Target, alpha-amylase from Mycobacterium tuberculosis (possibly a single domain): MQPFITRLNIIRRLHPAFQQLRTIHFHHVDNDALLAYSKFDPATGDCVLVVVTLNAFGPEEATLWLDMAALGMEDYDRFWVRDEITGEEYQWGQANYIRIDPARAVAHIINMPAVPYESRNTLLRRR

Starting binder, a 124-residue nanobody: QVQLVESGGGLVQAGDSLRLACAASGITGIIELVGWFRQAPGKEREYIARITRSGKSIYYADSVKGRYTISRDNAKNTAYLQMNSLKPEDTANYYCAAVELLITSDEVRRSLYWGQGTQVTVSS

Predicted complex (target, then binder):
Amino acid sequence: MQPFITRLNIIRRLHPAFQQLRTIHFHHVDNDALLAYSKFDPATGDCVLVVVTLNAFGPEEATLWLDMAALGMEDYDRFWVRDEITGEEYQWGQANYIRIDPARAVAHIINMPAVPYESRNTLLRRR
Amino acid sequence: QVQLVESGGGLVQAGDSLRLACAASGITGIIELVGWFRQAPGKEREYIARITRSGKSIYYADSVKGRYTISRDNAKNTAYLQMNSLKPEDTANYYCAAVELLITSDEVRRSLYWGQGTQVTVSS
């Protein structure tokens, strides 16, 4: 528990997207026991996606359907992501398998590709 | 603070039905998930069912699948467990648990609450 809490604090310090107040965006998950949302930093484009389980009792799994426009992407794009807690890397697209087990991890924090500069002001104005 | 109160337990005969309720009060956020558990004497607590706020995502343990139905009435902040075809093996203390969700612009916070339990006894 102590190393995991320390890891989360380090991740928060490394990702300025966690300090943004108006860039939270929810993505579709086909299991209501899971939530997925992204945040980005308008200055750097830093982008994180957080998977949260609402089930403290057992594992949950789902397909995550990303709102690709909210990430500054086209629906057909493929890209590499890194889970900041486990260090594992995956190739993702619009539809992605996710699983979270509360016995192993409190949340998943996914390092997403940075939002391109050309997209940042358009995404903010869509608010 | 959320408080959960179970009701509807009692003594019944094998083959009977029983309906448990889990009423929530003191809600500040949204109750997104309600689960049911049971613990028989000398056994570990068993996770038997859960339902999300939309009612679209439901889980049952194999031990109760087909005999138990979980539901919820969001207007009353109450979840239900309908138990049919009860067996002596279903004798246990039944607990509900709820996850309260509070979403702000910069965080997602969840809190877990437990009821005190209601006893179900099934005689042969």

The site combines target strand residues L34, L35, Y37, V52 and E60 with loop residues L21–I24, F26, N31–A33 and L54–G58. Numbering is sequential along each chain, not by an antibody scheme, and substitutions are always in the binder. All structures and binding outcomes here are computer predictions, not measurements. Each mutant is built on and compared with the reference, the best design so far.

## Mutant 1: V99→I/S105→E

In CDR3, V99 packs against target L54, and S105 hydrogen-bonds to the backbone of target L21. The mutant ranks about level with the starting design, which remains the reference. Both new side chains only graze those partners, while binder R110 gains contact with target L54. The original contacts may matter little, or the changes may offset each other.

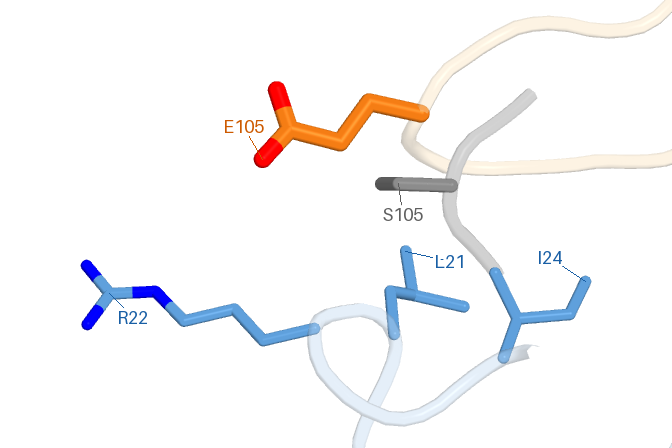
S105→E near target L21, R22 and I24, with the old side chain gray, the new one orange and target residues blue. Here and below, any dashes link polar atoms that lie close in one sampled model; the discussion ignores those that don't recur across predictions.

## Mutant 2: E32→R/T52→V

E32 in CDR1 lies against target L54, and T52 in CDR2 against target D32 and A33. The pair is predicted to strengthen binding and becomes the reference.

R32 keeps the L54 contact and adds a hydrogen bond to the target D32 backbone, while V52 packs as threonine did. Elsewhere, binder R110 meets target L54, but binder S57 loses its bond to target N31 and binder A97 leaves target F57. Removing a negative charge near target D32 may help, though neither substitution can be credited alone.

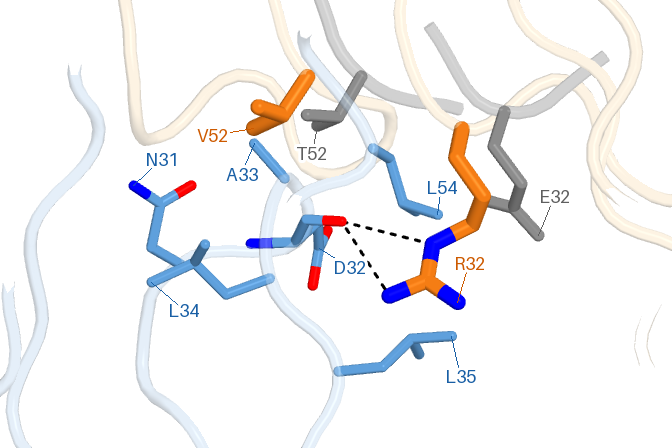
E32→R and T52→V beside target N31–L35 and L54.

## Mutant 3: D106→L

D106 in CDR3 now only brushes target L21 and R22. Leucine here is computed to be strongly unfavorable and is not kept. The model cannot place this binder with confidence. Aspartate may offer attraction to target R22 or support the loop's shape, but such faint contacts do not explain so large a drop.

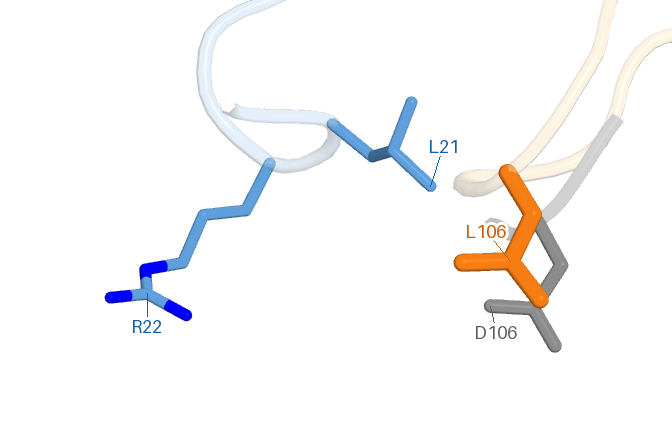
D106→L next to target L21 and R22.

## Mutant 4: D106→L/V108→W

The same leucine is paired with a second CDR3 substitution at V108, which scarcely reaches target L35. The modelled interaction gets much stronger, and both substitutions enter the reference.

W108 spreads over target F26, L35, Y37 and V52. L106 rests against target R22, and binder R32 adds packing with target D32. Only W108 separates this mutant from mutant 3, so it accounts for the reversal, probably by covering a hydrophobic patch that valine is too small to fill. Whether L106 helps alongside it is unknown.

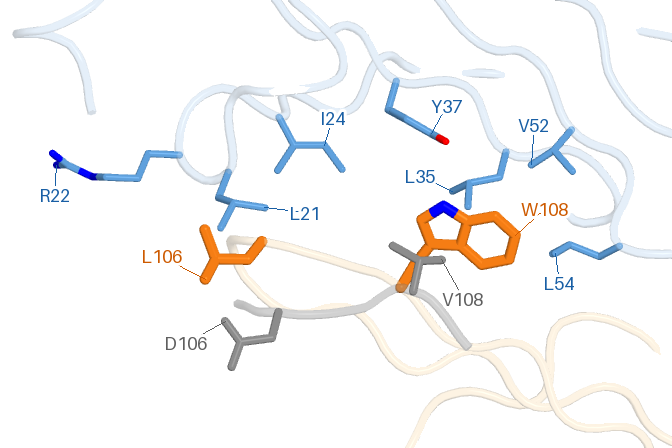
V108→W and D106→L among target L21, R22, I24, L35, Y37, V52 and L54.

## Mutant 5: R32→Q

Binder R32 bonds to the target D32 backbone and packs against target D32 and L54. Predicted binding is essentially unchanged, so arginine stays. Glutamine reproduces these contacts, suggesting that a long polar side chain is enough without a positive charge.

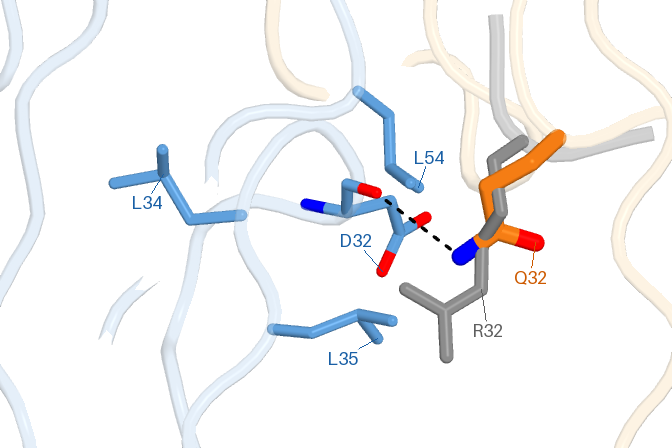
R32→Q beside target D32, L34, L35 and L54.

## Mutant 6: L101→E/L112→M

These CDR3 leucines cover nonpolar surface, L101 on target L35 and L54, and L112 on target F57. The mutant ranks far lower and is dropped. No reliable complex emerges. Burying a carboxylate between target leucines seems the likelier cost, since methionine remains hydrophobic, but the two effects are not separated.

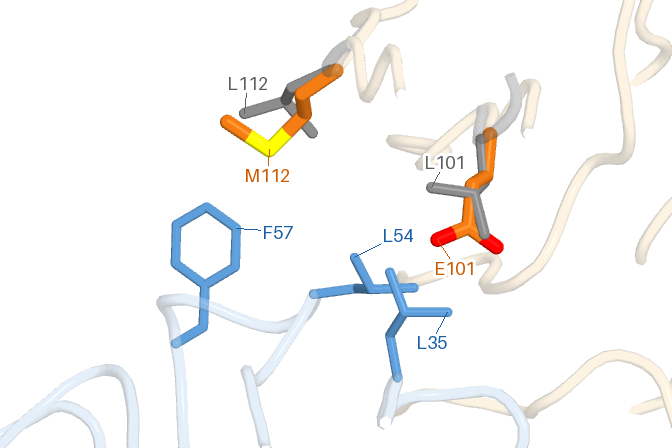
L101→E and L112→M, overlaid on the reference pose, with target L35, L54 and F57.

## Mutant 7: R50→G

R50 in CDR2 forms a salt bridge with target E60. The glycine mutant is predicted to bind far more weakly, and the reference stands. Its placement on the target is uncertain. Glycine removes both the charge and the bulk of arginine, probably leaving E60 without a partner.

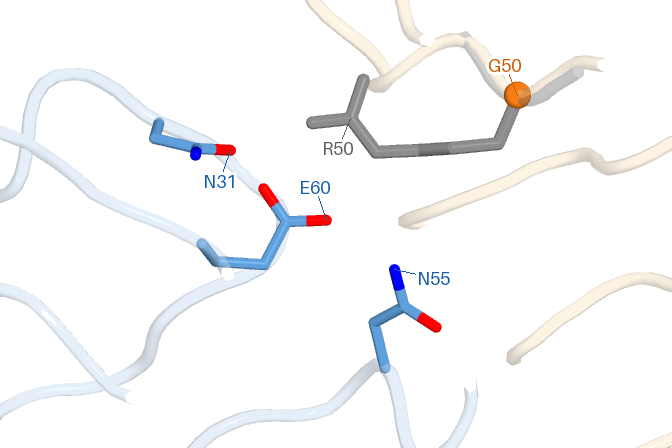
R50→G, superimposed on the reference pose, near target N31, N55 and E60.

## Mutant 8: V52→R/I103→W

Binder V52 touches target D32, and I103 in CDR3 packs against target F26. The combination is computed to be highly unfavorable and is discarded. It yields no dependable binding geometry. Although arginine could suit an acidic neighbor and tryptophan an aromatic one, both are much larger than the residues they replace, and either could crowd the interface.

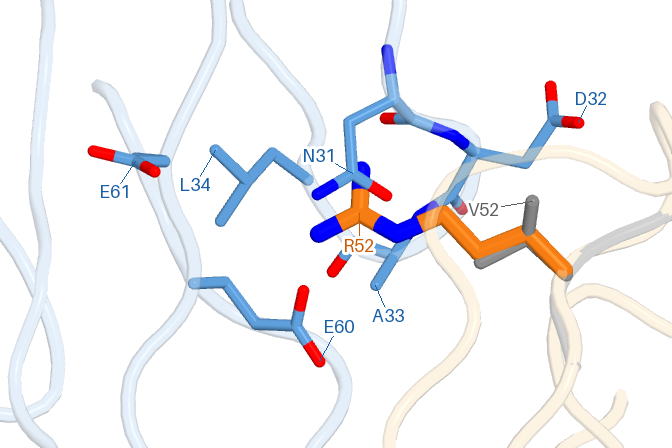
V52→R, laid onto the reference pose, with target N31–L34, E60 and E61.

## Mutant 9: W108→V/R110→E

Binder W108 covers target F26, L35, Y37 and V52, while R110, also in CDR3, packs against target L54 and bonds to its backbone. The modelled interaction gets much weaker, so both original residues stay.

The model finds no convincing arrangement. Restoring valine recreates mutant 3, which could by itself explain the loss. Glutamate also cannot donate arginine's side-chain hydrogen bonds, but its own cost is unresolved.

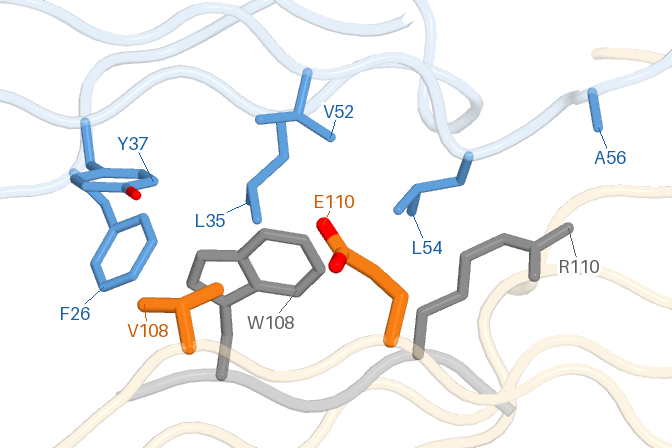
W108→V and R110→E with target F26, L35, Y37, V52, L54 and A56.

## Mutant 10: R50→K

Binder R50, the salt-bridge partner of target E60, becomes lysine. This mutant is predicted to bind more tightly and takes over as the reference.

K50 retains the salt bridge. Binder S57 regains its hydrogen bond to target N31, and binder S105 forms a backbone-to-backbone bond with target I24. The slimmer cation may let the surfaces settle together better while still satisfying E60.

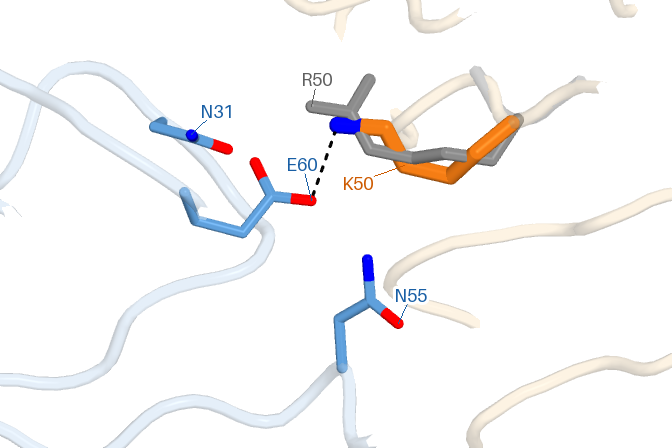
R50→K near target N31, N55 and E60.

## Mutant 11: L33→K

L33 in CDR1 nestles against target A33, L54 and N55. Lysine is predicted to weaken binding sharply and is not carried forward. The resulting complex is too uncertain to read contacts from. A likely cause is that a charged group loses its surrounding water in a spot suited to nonpolar packing.

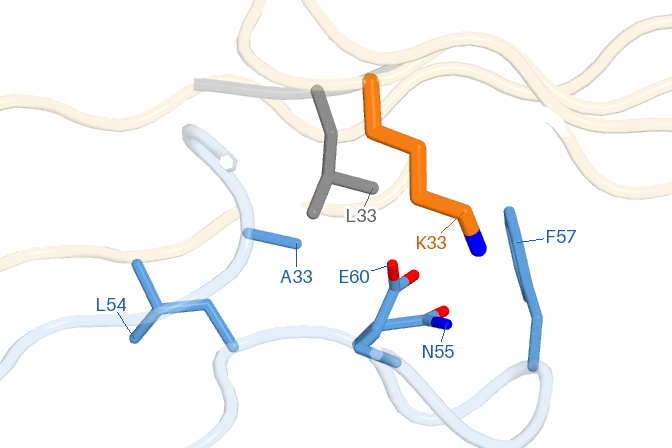
L33→K among target A33, L54, N55, F57 and E60.

## Mutant 12: R110→K/S111→T

Binder R110 packs against target L54 and bonds to its backbone, whereas neighboring S111 has no lasting target contact. The mutant ranks about the same, leaving the reference in place. K110 keeps the packing and bonds to the target T53 backbone instead, and T111 stays uninvolved. Either long, basic side chain appears to serve at 110.

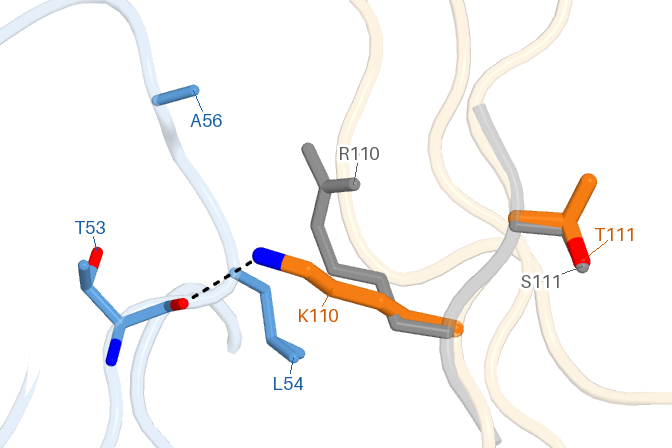
R110→K and S111→T near target T53, L54 and A56.

## Mutant 13: R32→I/K50→Y

Binder R32 contacts target D32 and L54, and K50 pairs with target E60. Replacing both is computed to be very unfavorable, and neither substitution is kept. No trustworthy pose is found. Losing the salt bridge could suffice, as mutant 7 suggests, though isoleucine also lacks a side-chain donor for the target D32 backbone.

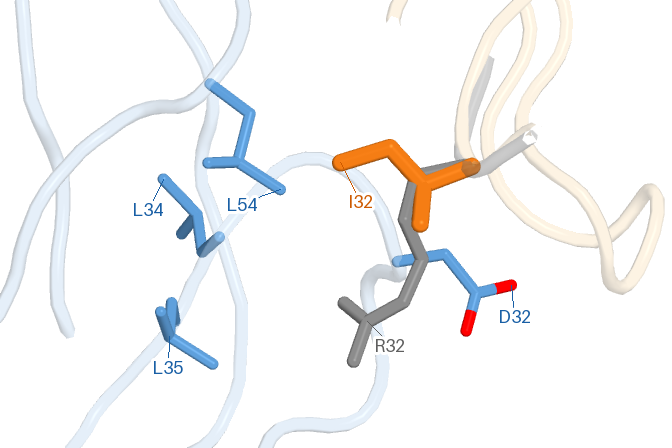
R32→I, overlaid on the reference pose, beside target D32, L34, L35 and L54.

## Mutant 14: K50→S/R53→K

In CDR2, K50 bridges to target E60 and R53 leans on target D32. The mutant ranks far below the reference and is set aside. Its docking is unresolved. Short, neutral serine cannot form the salt bridge, making it a likelier cause than the conservative exchange at 53, which is not tested alone.

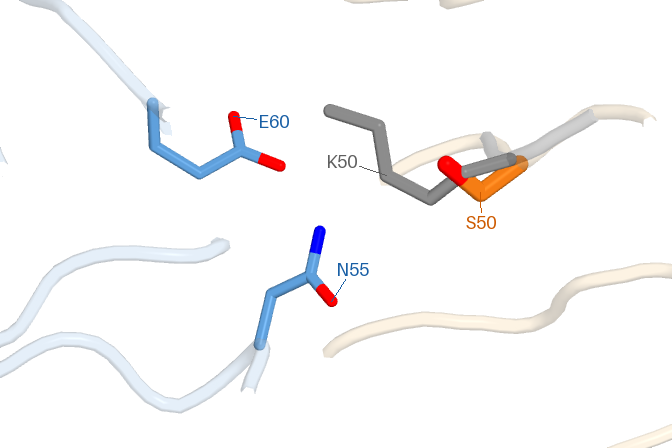
K50→S, superimposed on the reference pose, with target N55 and E60.

## Mutant 15: R32→K/E107→W

Binder R32 packs against target D32 and L54 and bonds to the D32 backbone, while E107 in CDR3 skims target I24. The modelled interaction is about as strong as before, and the reference is retained. K32 keeps the packing and trades the backbone bond for a salt bridge with target D32. W107 still only skims I24, so its bulk apparently finds little to cover.

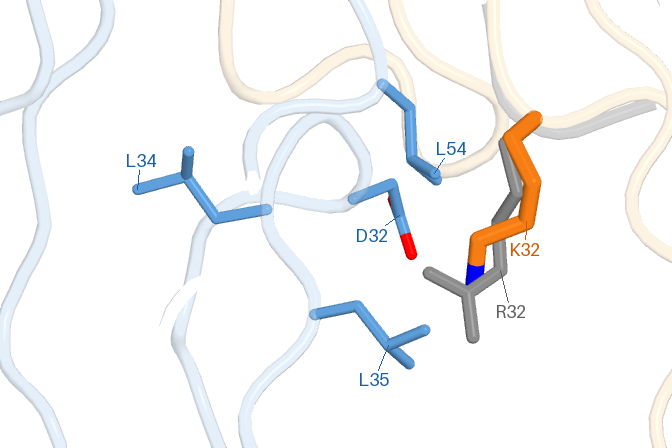
R32→K beside target D32, L34, L35 and L54.

## Design and target preferences

The best design is mutant 10, carrying E32→R/R50→K/T52→V/D106→L/V108→W. It ranks far above the start and has a confidently predicted interface.

Final sequence: QVQLVESGGGLVQAGDSLRLACAASGITGIIRLVGWFRQAPGKEREYIAKIVRSGKSIYYADSVKGRYTISRDNAKNTAYLQMNSLKPEDTANYYCAAVELLITSLEWRRSLYWGQGTQVTVSS

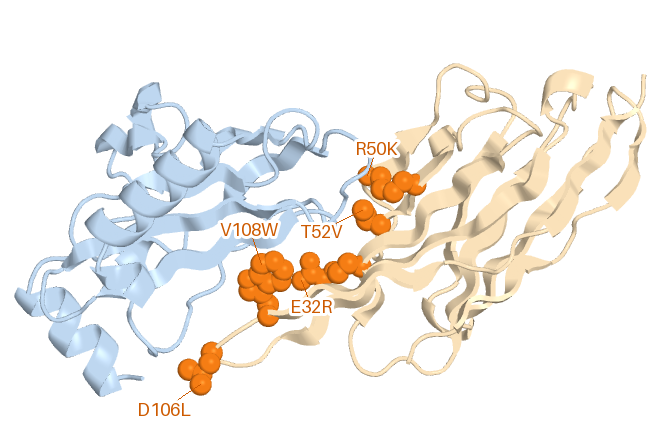
The final complex, with the target pale blue, the binder pale orange and side chains that differ from the start shown as orange spheres.

The predictions favor a large aromatic at binder 108, over target L35, Y37 and V52, and a positive charge at binder 50 facing target E60, with lysine ahead of arginine. They also favor keeping binder L33 and L101 against target L54 and its neighbors, and I103 against target F26. Binder F37, Y47, L112 and W114 surround target F57, although none is tested alone.

Around these anchors, long polar side chains fare well: arginine, glutamine or lysine at binder 32, and arginine or lysine at 110. Binder S54, S57 and S105 add hydrogen bonds to target D32, N31 and I24, respectively.

The predictions disfavor a neutral residue at binder 50, lysine at 33, and leucine at 106 without W108. On the weaker evidence of paired substitutions, they also argue against an acid at 101 and against enlarging 52 and 103 together.